Side-chain choices in a minibinder against a GNAT family acetyltransferase

The surface covered by this binder lies mainly on two helices near the N-terminus of a GNAT family acetyltransferase from Actinomycetes. It is a strip of leucine, methionine and other nonpolar side chains, bordered by serines and charged residues.

Target sequence: MPPSPAERSDELAWSILEPLTGRRRERLVAAMAEVERLLMASMVLIAPCPPGDPRARACVRAYARDVARRFDGGFDPALSRPVRDEELVPPAGVFLLATLNAAPVGCGAVKLHPGAPAEIKRVWVSDTVRGLGIGRRMLAELERHAAERGWSAVRLDTNRNLTEAIALYRSAGYREIEPYNSEHYAQHWFEKRLTP

Starting binder, 85 residues: SMSRKEQVRAIKRFLKLLAQRILQLIQNGDPENEEELEFLKEGGKAFLWAHPEDKPQFSEVRKIIKKVDEDPEEAVKEFLDYLPD

The predicted pose of the binder on its target:
């Protein structure tokens, strides 16, 4: 009986490990896990996407579910300023989708306000790609899109319970500023100047 | 503290992701990625070619590796078929 695909690939993997001592096997596996994380991060693509695309809709729904779980008292969309699709297409804005093997794993958007700083909205990253720096890359891409279109600053608001997002903004060079809106769910406002 | 089964799975995950990244770079065709593509192709060949002897059970994978320079996209697709989901 010929070996199954699983048996063949197990034999190949073991042939790589077999010549090593147990300590060196553990080191090789740990090194490969690190390379695996870097390869996965490199495979994530971030690109403009119509807000009406089913993958974009799926990310926005996932964002809404996450904030509903994290906000005190849940999330009532009627208490937030609506963001319309036309605000997220050029020239009014840009929506970016992050994909891994064509599957949506994150999103973010930037609104391009004439005569005011650009405004980042709806930054979300799936737990499946957590710890790979995708959130920081999404911010950098949104910033680049705004800068290329002539904006010199971006700003955003966020909720106190989104502690990972707050840490991300601070580490990405955003400074906390005075409120620029009266959004019900916002307690922190951030701004970053864009380099020419 | 990892079992043999867990170690084997870790190596297989790495090999699968490496092959998937190489395929992505080939299909993208962006010249800016050529250095990365060449590095990953050469690294993958070196990693898999490290077997000290020509064992009959690996003849299929050796044929795949030898194709990488001639038809890298086909070779990588064949290697992905060698690795189950």
């Amino acid at each position: 009986m010929p070996p199954s695909p699983a048996e063949r690939s197990d034999e190949l993997a073991w042939s790589i490990l077999e010549p090593l001592t147990g300590r060196r096997r553990e080191r090789l596996v740990a090194a490969m896990a690190e390379v695996e994380r870097l390869l996965m991060a490199s495979m994530v693509l971030i690109a403009p996407c119509p807000p009406g695309d089913p993958r974009a809709r799926a990310c926005v729904r996932a964002y809404a579910r996450d904030v509903a779980r994290r906000f005190d008292g849940g999330f009532d969309p009627a208490l937030s300023r609506p963001v319309r699709d036309e605000e997220l297409v050029p020239p009014a804005g840009v929506f970016l989708l992050a994909t891994l093997n064509a599957a949506p794993v994150g999103c973010g958007a930037v609104k391009l306000h004439p005569g005011a700083p650009a405004e980042i909205k709806r930054v979300w990253v799936s737990d499946t790609v957590r710890g790979l720096g995708i959130g920081r890359r999404m911010l950098a891409e949104l910033e680049r899109h705004a800068a290329e279109r002539g904006w010199s600053a971006v700003r955003l608001d966020t909720n106190r319970n989104l502690t990972e997002a707050i840490a991300l903004y601070r580490s990405a060079g955003y400074r906390e500023i005075e409120p620029y809106n009266s959004e019900h769910y916002a307690q922190h406002w951030f701004e970053k100047r864009l380099t020419p | 503290s990892m079992s043999r089964k867990e170690q084997v799975r870790a190596i297989k995950r790495f090999l699968k992701l490496l092959a998937q990244r190489i395929l992505q770079l080939i299909q993208n065709g962006d010249p800016e990625n050529e250095e990365e593509l060449e590095f990953l192709k050469e690294g993958g060949k070196a990693f898999l070619w490290a077997h000290p002897e020509d064992k009959p059970q690996f003849s299929e994978v050796r044929k795949i590796i030898k194709k990488v320079d001639e038809d890298p996209e086909e070779a990588v697709k064949e290697f992905l078929d060698y690795l189950p989901d």

Each mutant was made from the running best and compared with it. All structures and outcomes here were computed from models of the interface, and none was measured.

Against the running best, at this point the starting design, Q7W with F14Y likely lost on predicted binding. In the binder's first helix, Q7 had rested on target V29, and the tryptophan also reached L17, R25 and E26. Binder Y14 kept the phenylalanine's contacts with target M32 and V35. The wider footprint did not explain the loss, and neither mutation could be blamed alone.

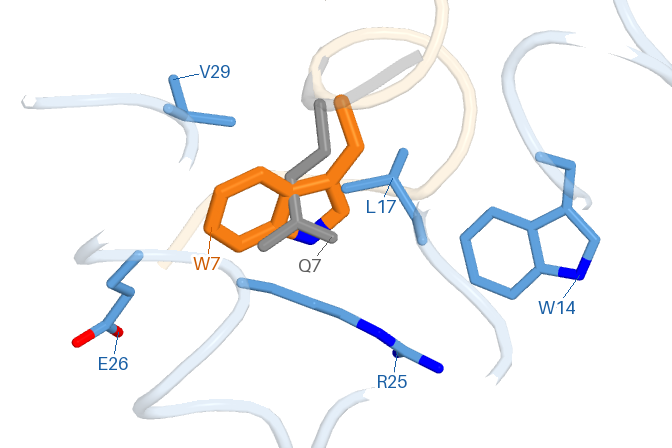
Q7W near target L17, R25, E26 and V29, with the old side chain gray, the new one orange and target residues blue. Each close-up shows one of several predicted models, with close polar atoms joined by dashes; the description keeps to bonds found in a majority of the models.

For K12Y, the prediction was weakened binding relative to the running best. Binder K12, in the first helix, had formed a hydrogen bond to target S9 and a salt bridge with D10. Tyrosine hydrogen-bonded to the target backbone at S9, L12 and A13, but those bonds apparently did not make up for the lost charge pair.

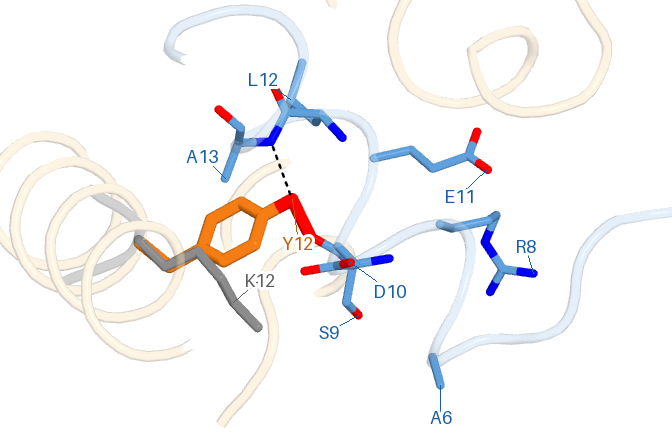
K12Y with target S9, D10, L12 and A13.

Scoring of R21Q placed its predicted binding far below the running best. From farther along the first helix, R21 had lain against target L39, S42 and M43 and hydrogen-bonded to both the side chain and backbone of S42. The mutant could not be placed reliably on the target, suggesting that the shorter, neutral glutamine could not replace this anchor.

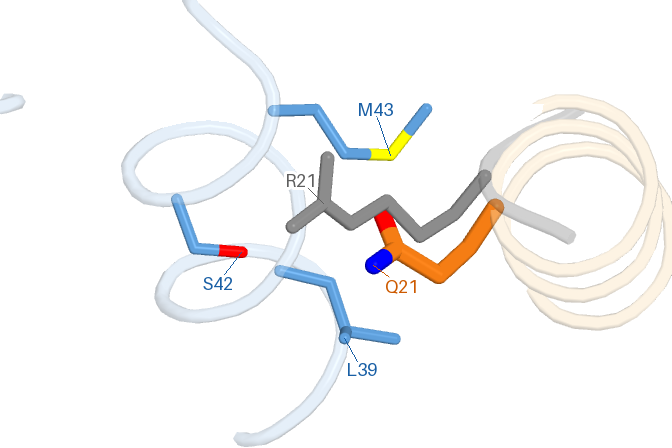
R21Q with target L39, S42 and M43.

F58N versus the running best came out about equivalent in modelled binding. Binder F58, in a loop, had covered target E11, L12 and S15, whereas asparagine only grazed L12 and S15. New contacts may have compensated: binder K55 formed a salt bridge with target E18, and binder Q57 bonded to the backbone of target E11.

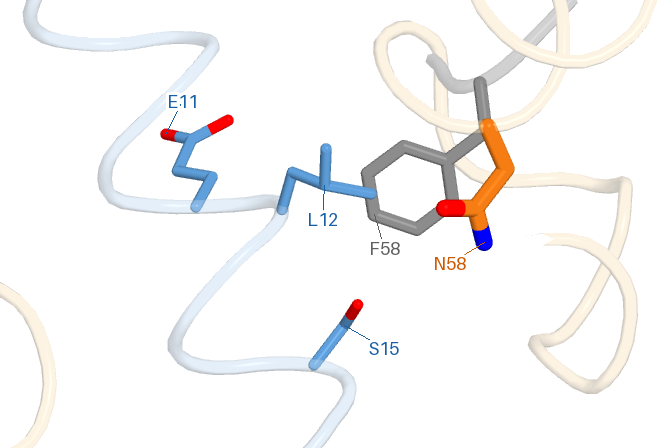
F58N with target E11, L12 and S15.

Against the running best, Q7D likely tied on predicted binding. Aspartate leaned on target V29 as glutamine had, so this contact seemed to tolerate a shorter side chain and a negative charge. The running best kept Q7.

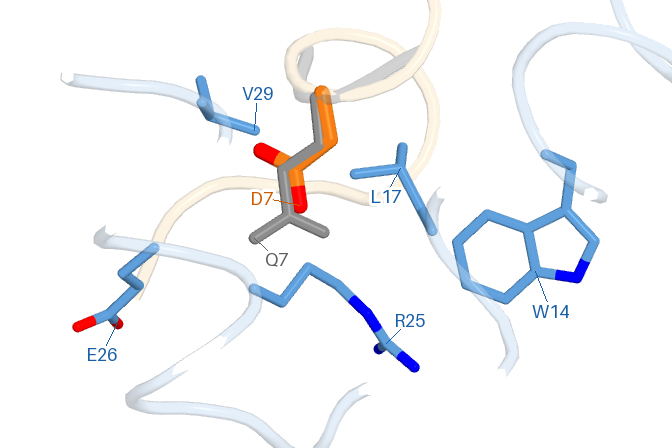
Q7D with target W14, L17, R25, E26 and V29.

For K12D, the computed call was greatly weakened binding. The model gave no trustworthy arrangement of the complex. The mutation replaced the lysine paired with target D10 by another acid, so a plausible reading is that attraction turned into repulsion.

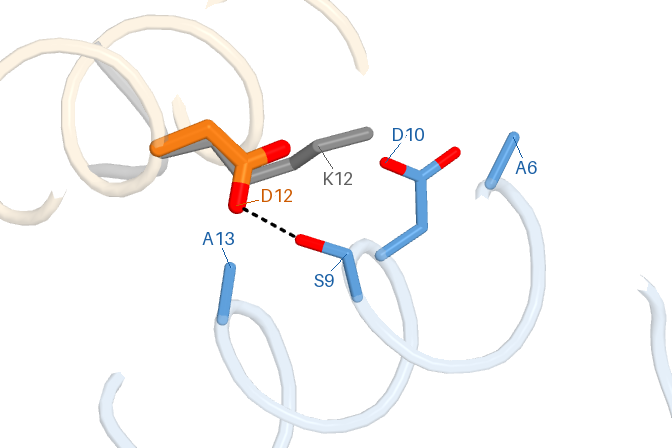
K12D with target A6, S9, D10 and A13.

Scoring of I11F put its expected binding far below the running best. Binder I11, in the first helix, had nestled among target A13, L17, L28 and M32, and the mutant had no dependable docked structure. Phenylalanine is also nonpolar, so the bulk and shape of its ring were the likely problem.

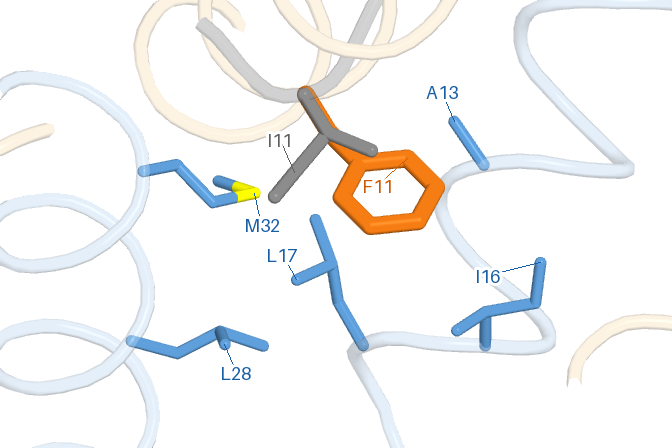
I11F with target A13, I16, L17, L28 and M32.

Q20H with L40I was predicted to bind more weakly than the running best. Binder Q20 had only brushed target M43 and N101, and histidine still brushed M43. In the binder's second helix, L40 had touched target L39, but isoleucine found no consistent partner. Binder R21 also lost its contact with target L39 and its bond to the S42 backbone. Looser packing there may have mattered, though the mutations were not tested separately.

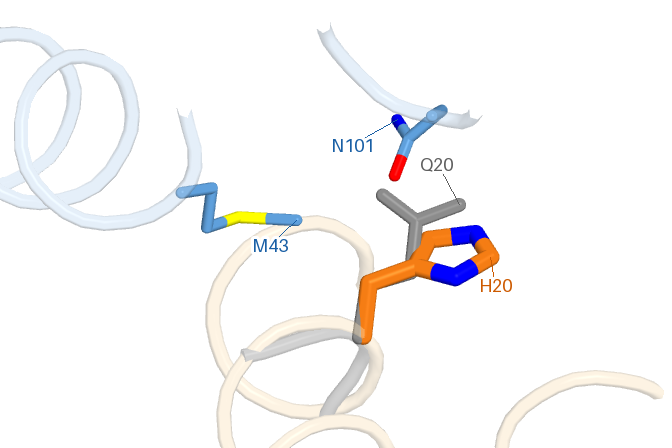
Q20H with target M43 and N101.

Against the running best, S1R with K12N likely lost on modelled binding. The binder's first residue hardly reached target E26 in either form. Binder N12 hydrogen-bonded to target S9 and D10 but gave up the lysine's salt bridge and packing. That explanation would fit the other mutations at position 12, although an effect of S1R could not be excluded.

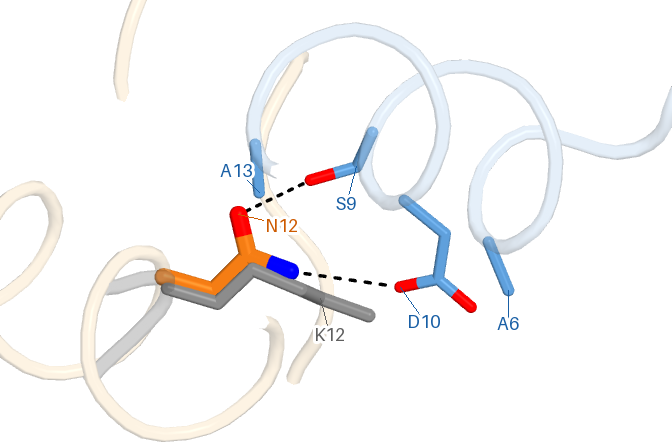
K12N with target A6, S9, D10 and A13.

For I11V, the prediction was improved binding, and this mutant became the running best. Valine kept target A13, L17 and M32 while letting go of L28, and a salt bridge appeared between binder K55 and target E18. Taken with the phenylalanine result, this suggested a tight nonpolar site where a slightly smaller side chain let the helix sit more comfortably.

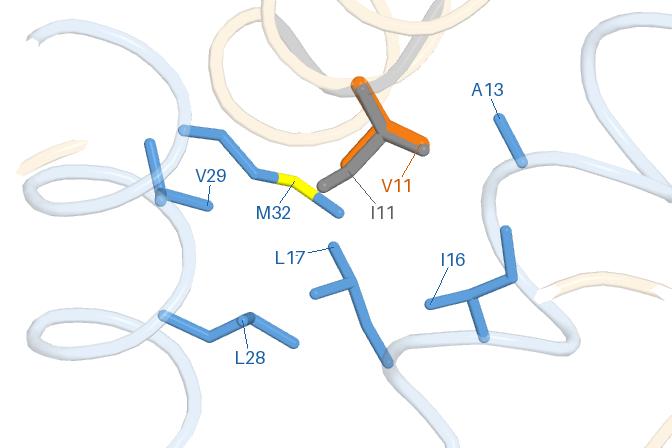
I11V with target A13, L17, L28 and M32.

Scoring of R4W with F14G placed the pair far below the running best in predicted binding. Binder position 4 stayed against target W14. Binder F14 had covered target M32 and V35, which glycine scarcely reached. The salt bridge from binder R13 to target E36 also went, as did the bond from binder R21 to the target S42 backbone. Glycine removes nonpolar surface and tends to destabilize helices, making it the likelier cause, though it was not isolated.

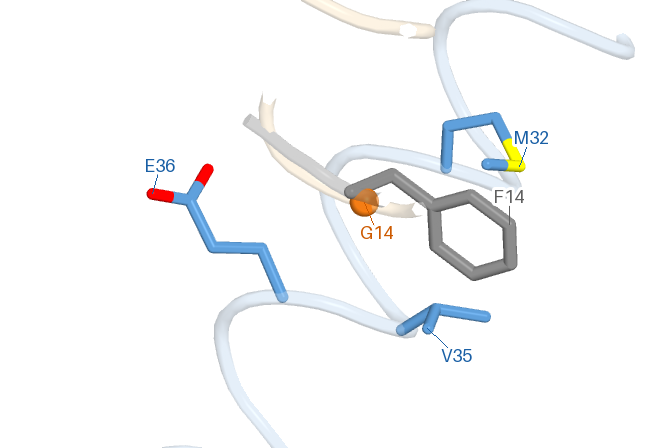
F14G with target M32, V35 and E36.

R13I with L48F, versus the running best, was weaker in computed binding. In the first helix, isoleucine still touched target E36 but could not keep the arginine's salt bridge. In the second, phenylalanine lost the leucine's steady contact with target L12. Binder R21 also came away from target S42, so any of several losses could have contributed.

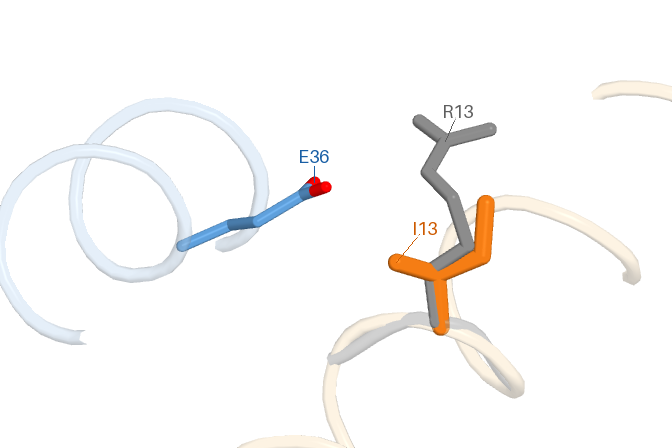
R13I with target E36.

Against the running best, F58L likely tied on predicted binding. Leucine held on to target L12 but dropped the ring's contacts with E11 and S15. As with asparagine, the binder seemed not to need an aromatic residue in this loop, though F58 stayed in the running best.

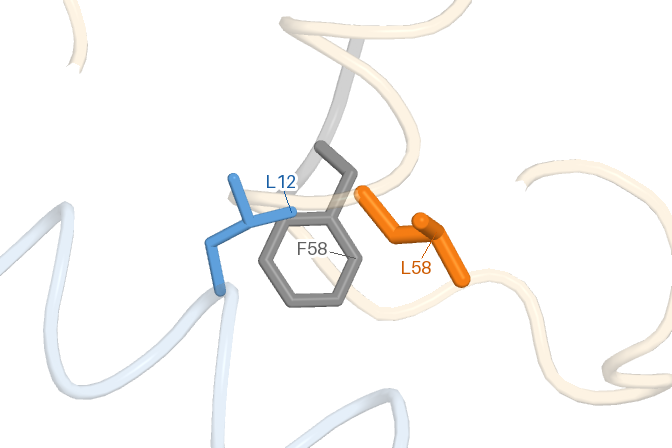
F58L with target L12, the old binder overlaid on the new pose.

For N28Q with P84V, the modelled call was improved binding, and both were carried forward. Binder N28, in the first helix, had no stable partner, and glutamine only skimmed target L45. Near the binder's C-terminus, P84 had touched target P5, while valine touched P5 and A6 and made a hydrogen bond through its backbone to S9. Unlike proline, valine has a backbone NH and more freedom to adjust, which may have helped, but the gain belonged to the pair. It came despite loss of the salt bridge between binder K55 and target E18.

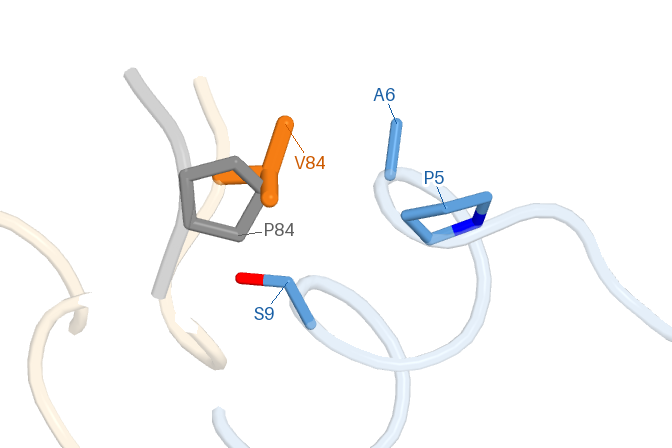
P84V with target P5, A6 and S9.

Scoring of L17A placed its predicted binding above the running best, and the mutation was kept. Binder L17, in the first helix, had pressed on target E36, M40 and M43, whereas alanine sat against E36 and L39. Perhaps leucine had crowded the facing helices, and a methyl group let them fit together better.

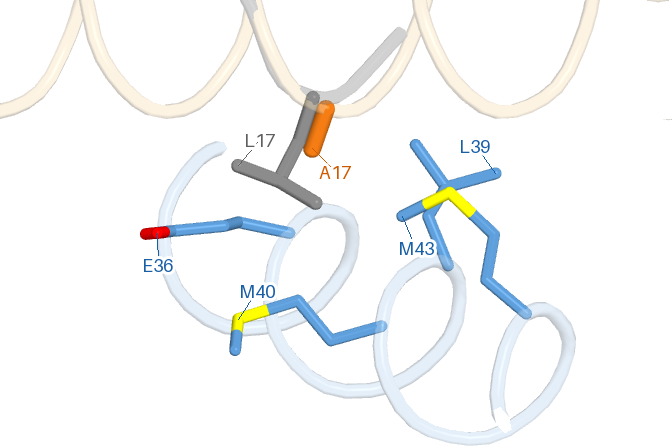
Binder L17A with target E36, L39, M40 and M43.

A17V versus the running best was about equivalent in expected binding, so alanine stayed. Valine retained target E36 and L39 and regained M40. Touching M40 was therefore probably not leucine's drawback, and its greater length seemed a better explanation.

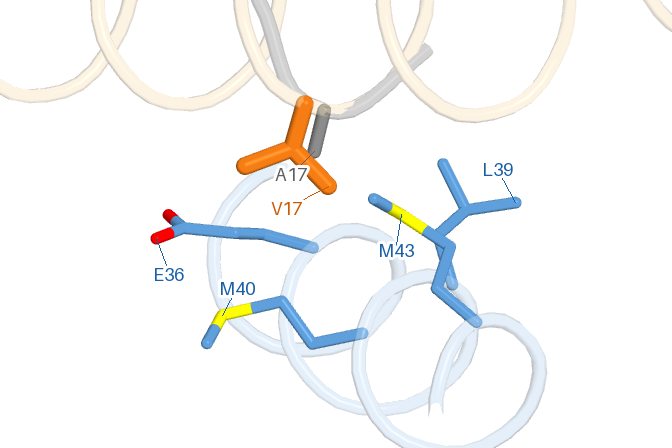
A17V with target E36, L39, M40 and M43.

The best design overall carried I11V, L17A, N28Q and P84V. Its predicted binding was far better than that of the start, and its interface was modelled with confidence.

Final sequence: SMSRKEQVRAVKRFLKALAQRILQLIQQGDPENEEELEFLKEGGKAFLWAHPEDKPQFSEVRKIIKKVDEDPEEAVKEFLDYLVD

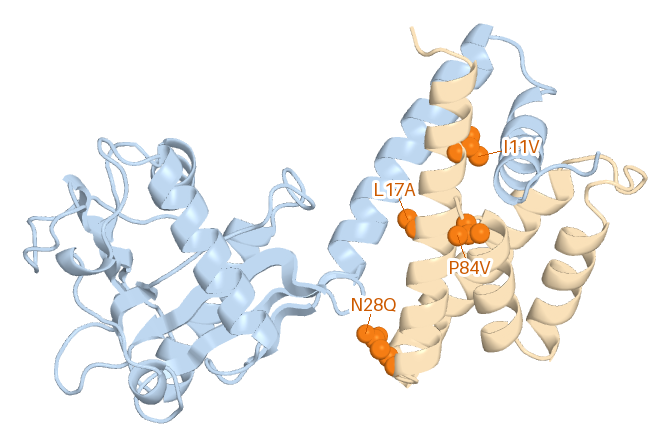
The final complex, with the target pale blue, the binder pale orange and side chains that differ from the start as orange spheres.

For this target, the predictions favored a binder whose first helix laid well-sized nonpolar side chains along the strip. That meant valine at binder position 11 against target A13, L17 and M32, and alanine or valine at 17 against target E36 and L39, with binder F14 retained over target M32 and V35. They also favored long, positively charged residues at the borders, most clearly binder K12 at target D10 and binder R21 at target S42.

Support for binder F14, for R13 opposite target E36, and for binder L40 and L48 on target L39 and L12 came only from paired mutations. The same was true of binder Q28 and V84, neither of which was among the final model's main contacts. Binder position 7 tolerated aspartate, and 58 tolerated asparagine or leucine. The predictions argued against a bulky ring at 11, a neutral or especially an acidic residue at 12, glutamine at 21 and, less certainly, glycine at 14.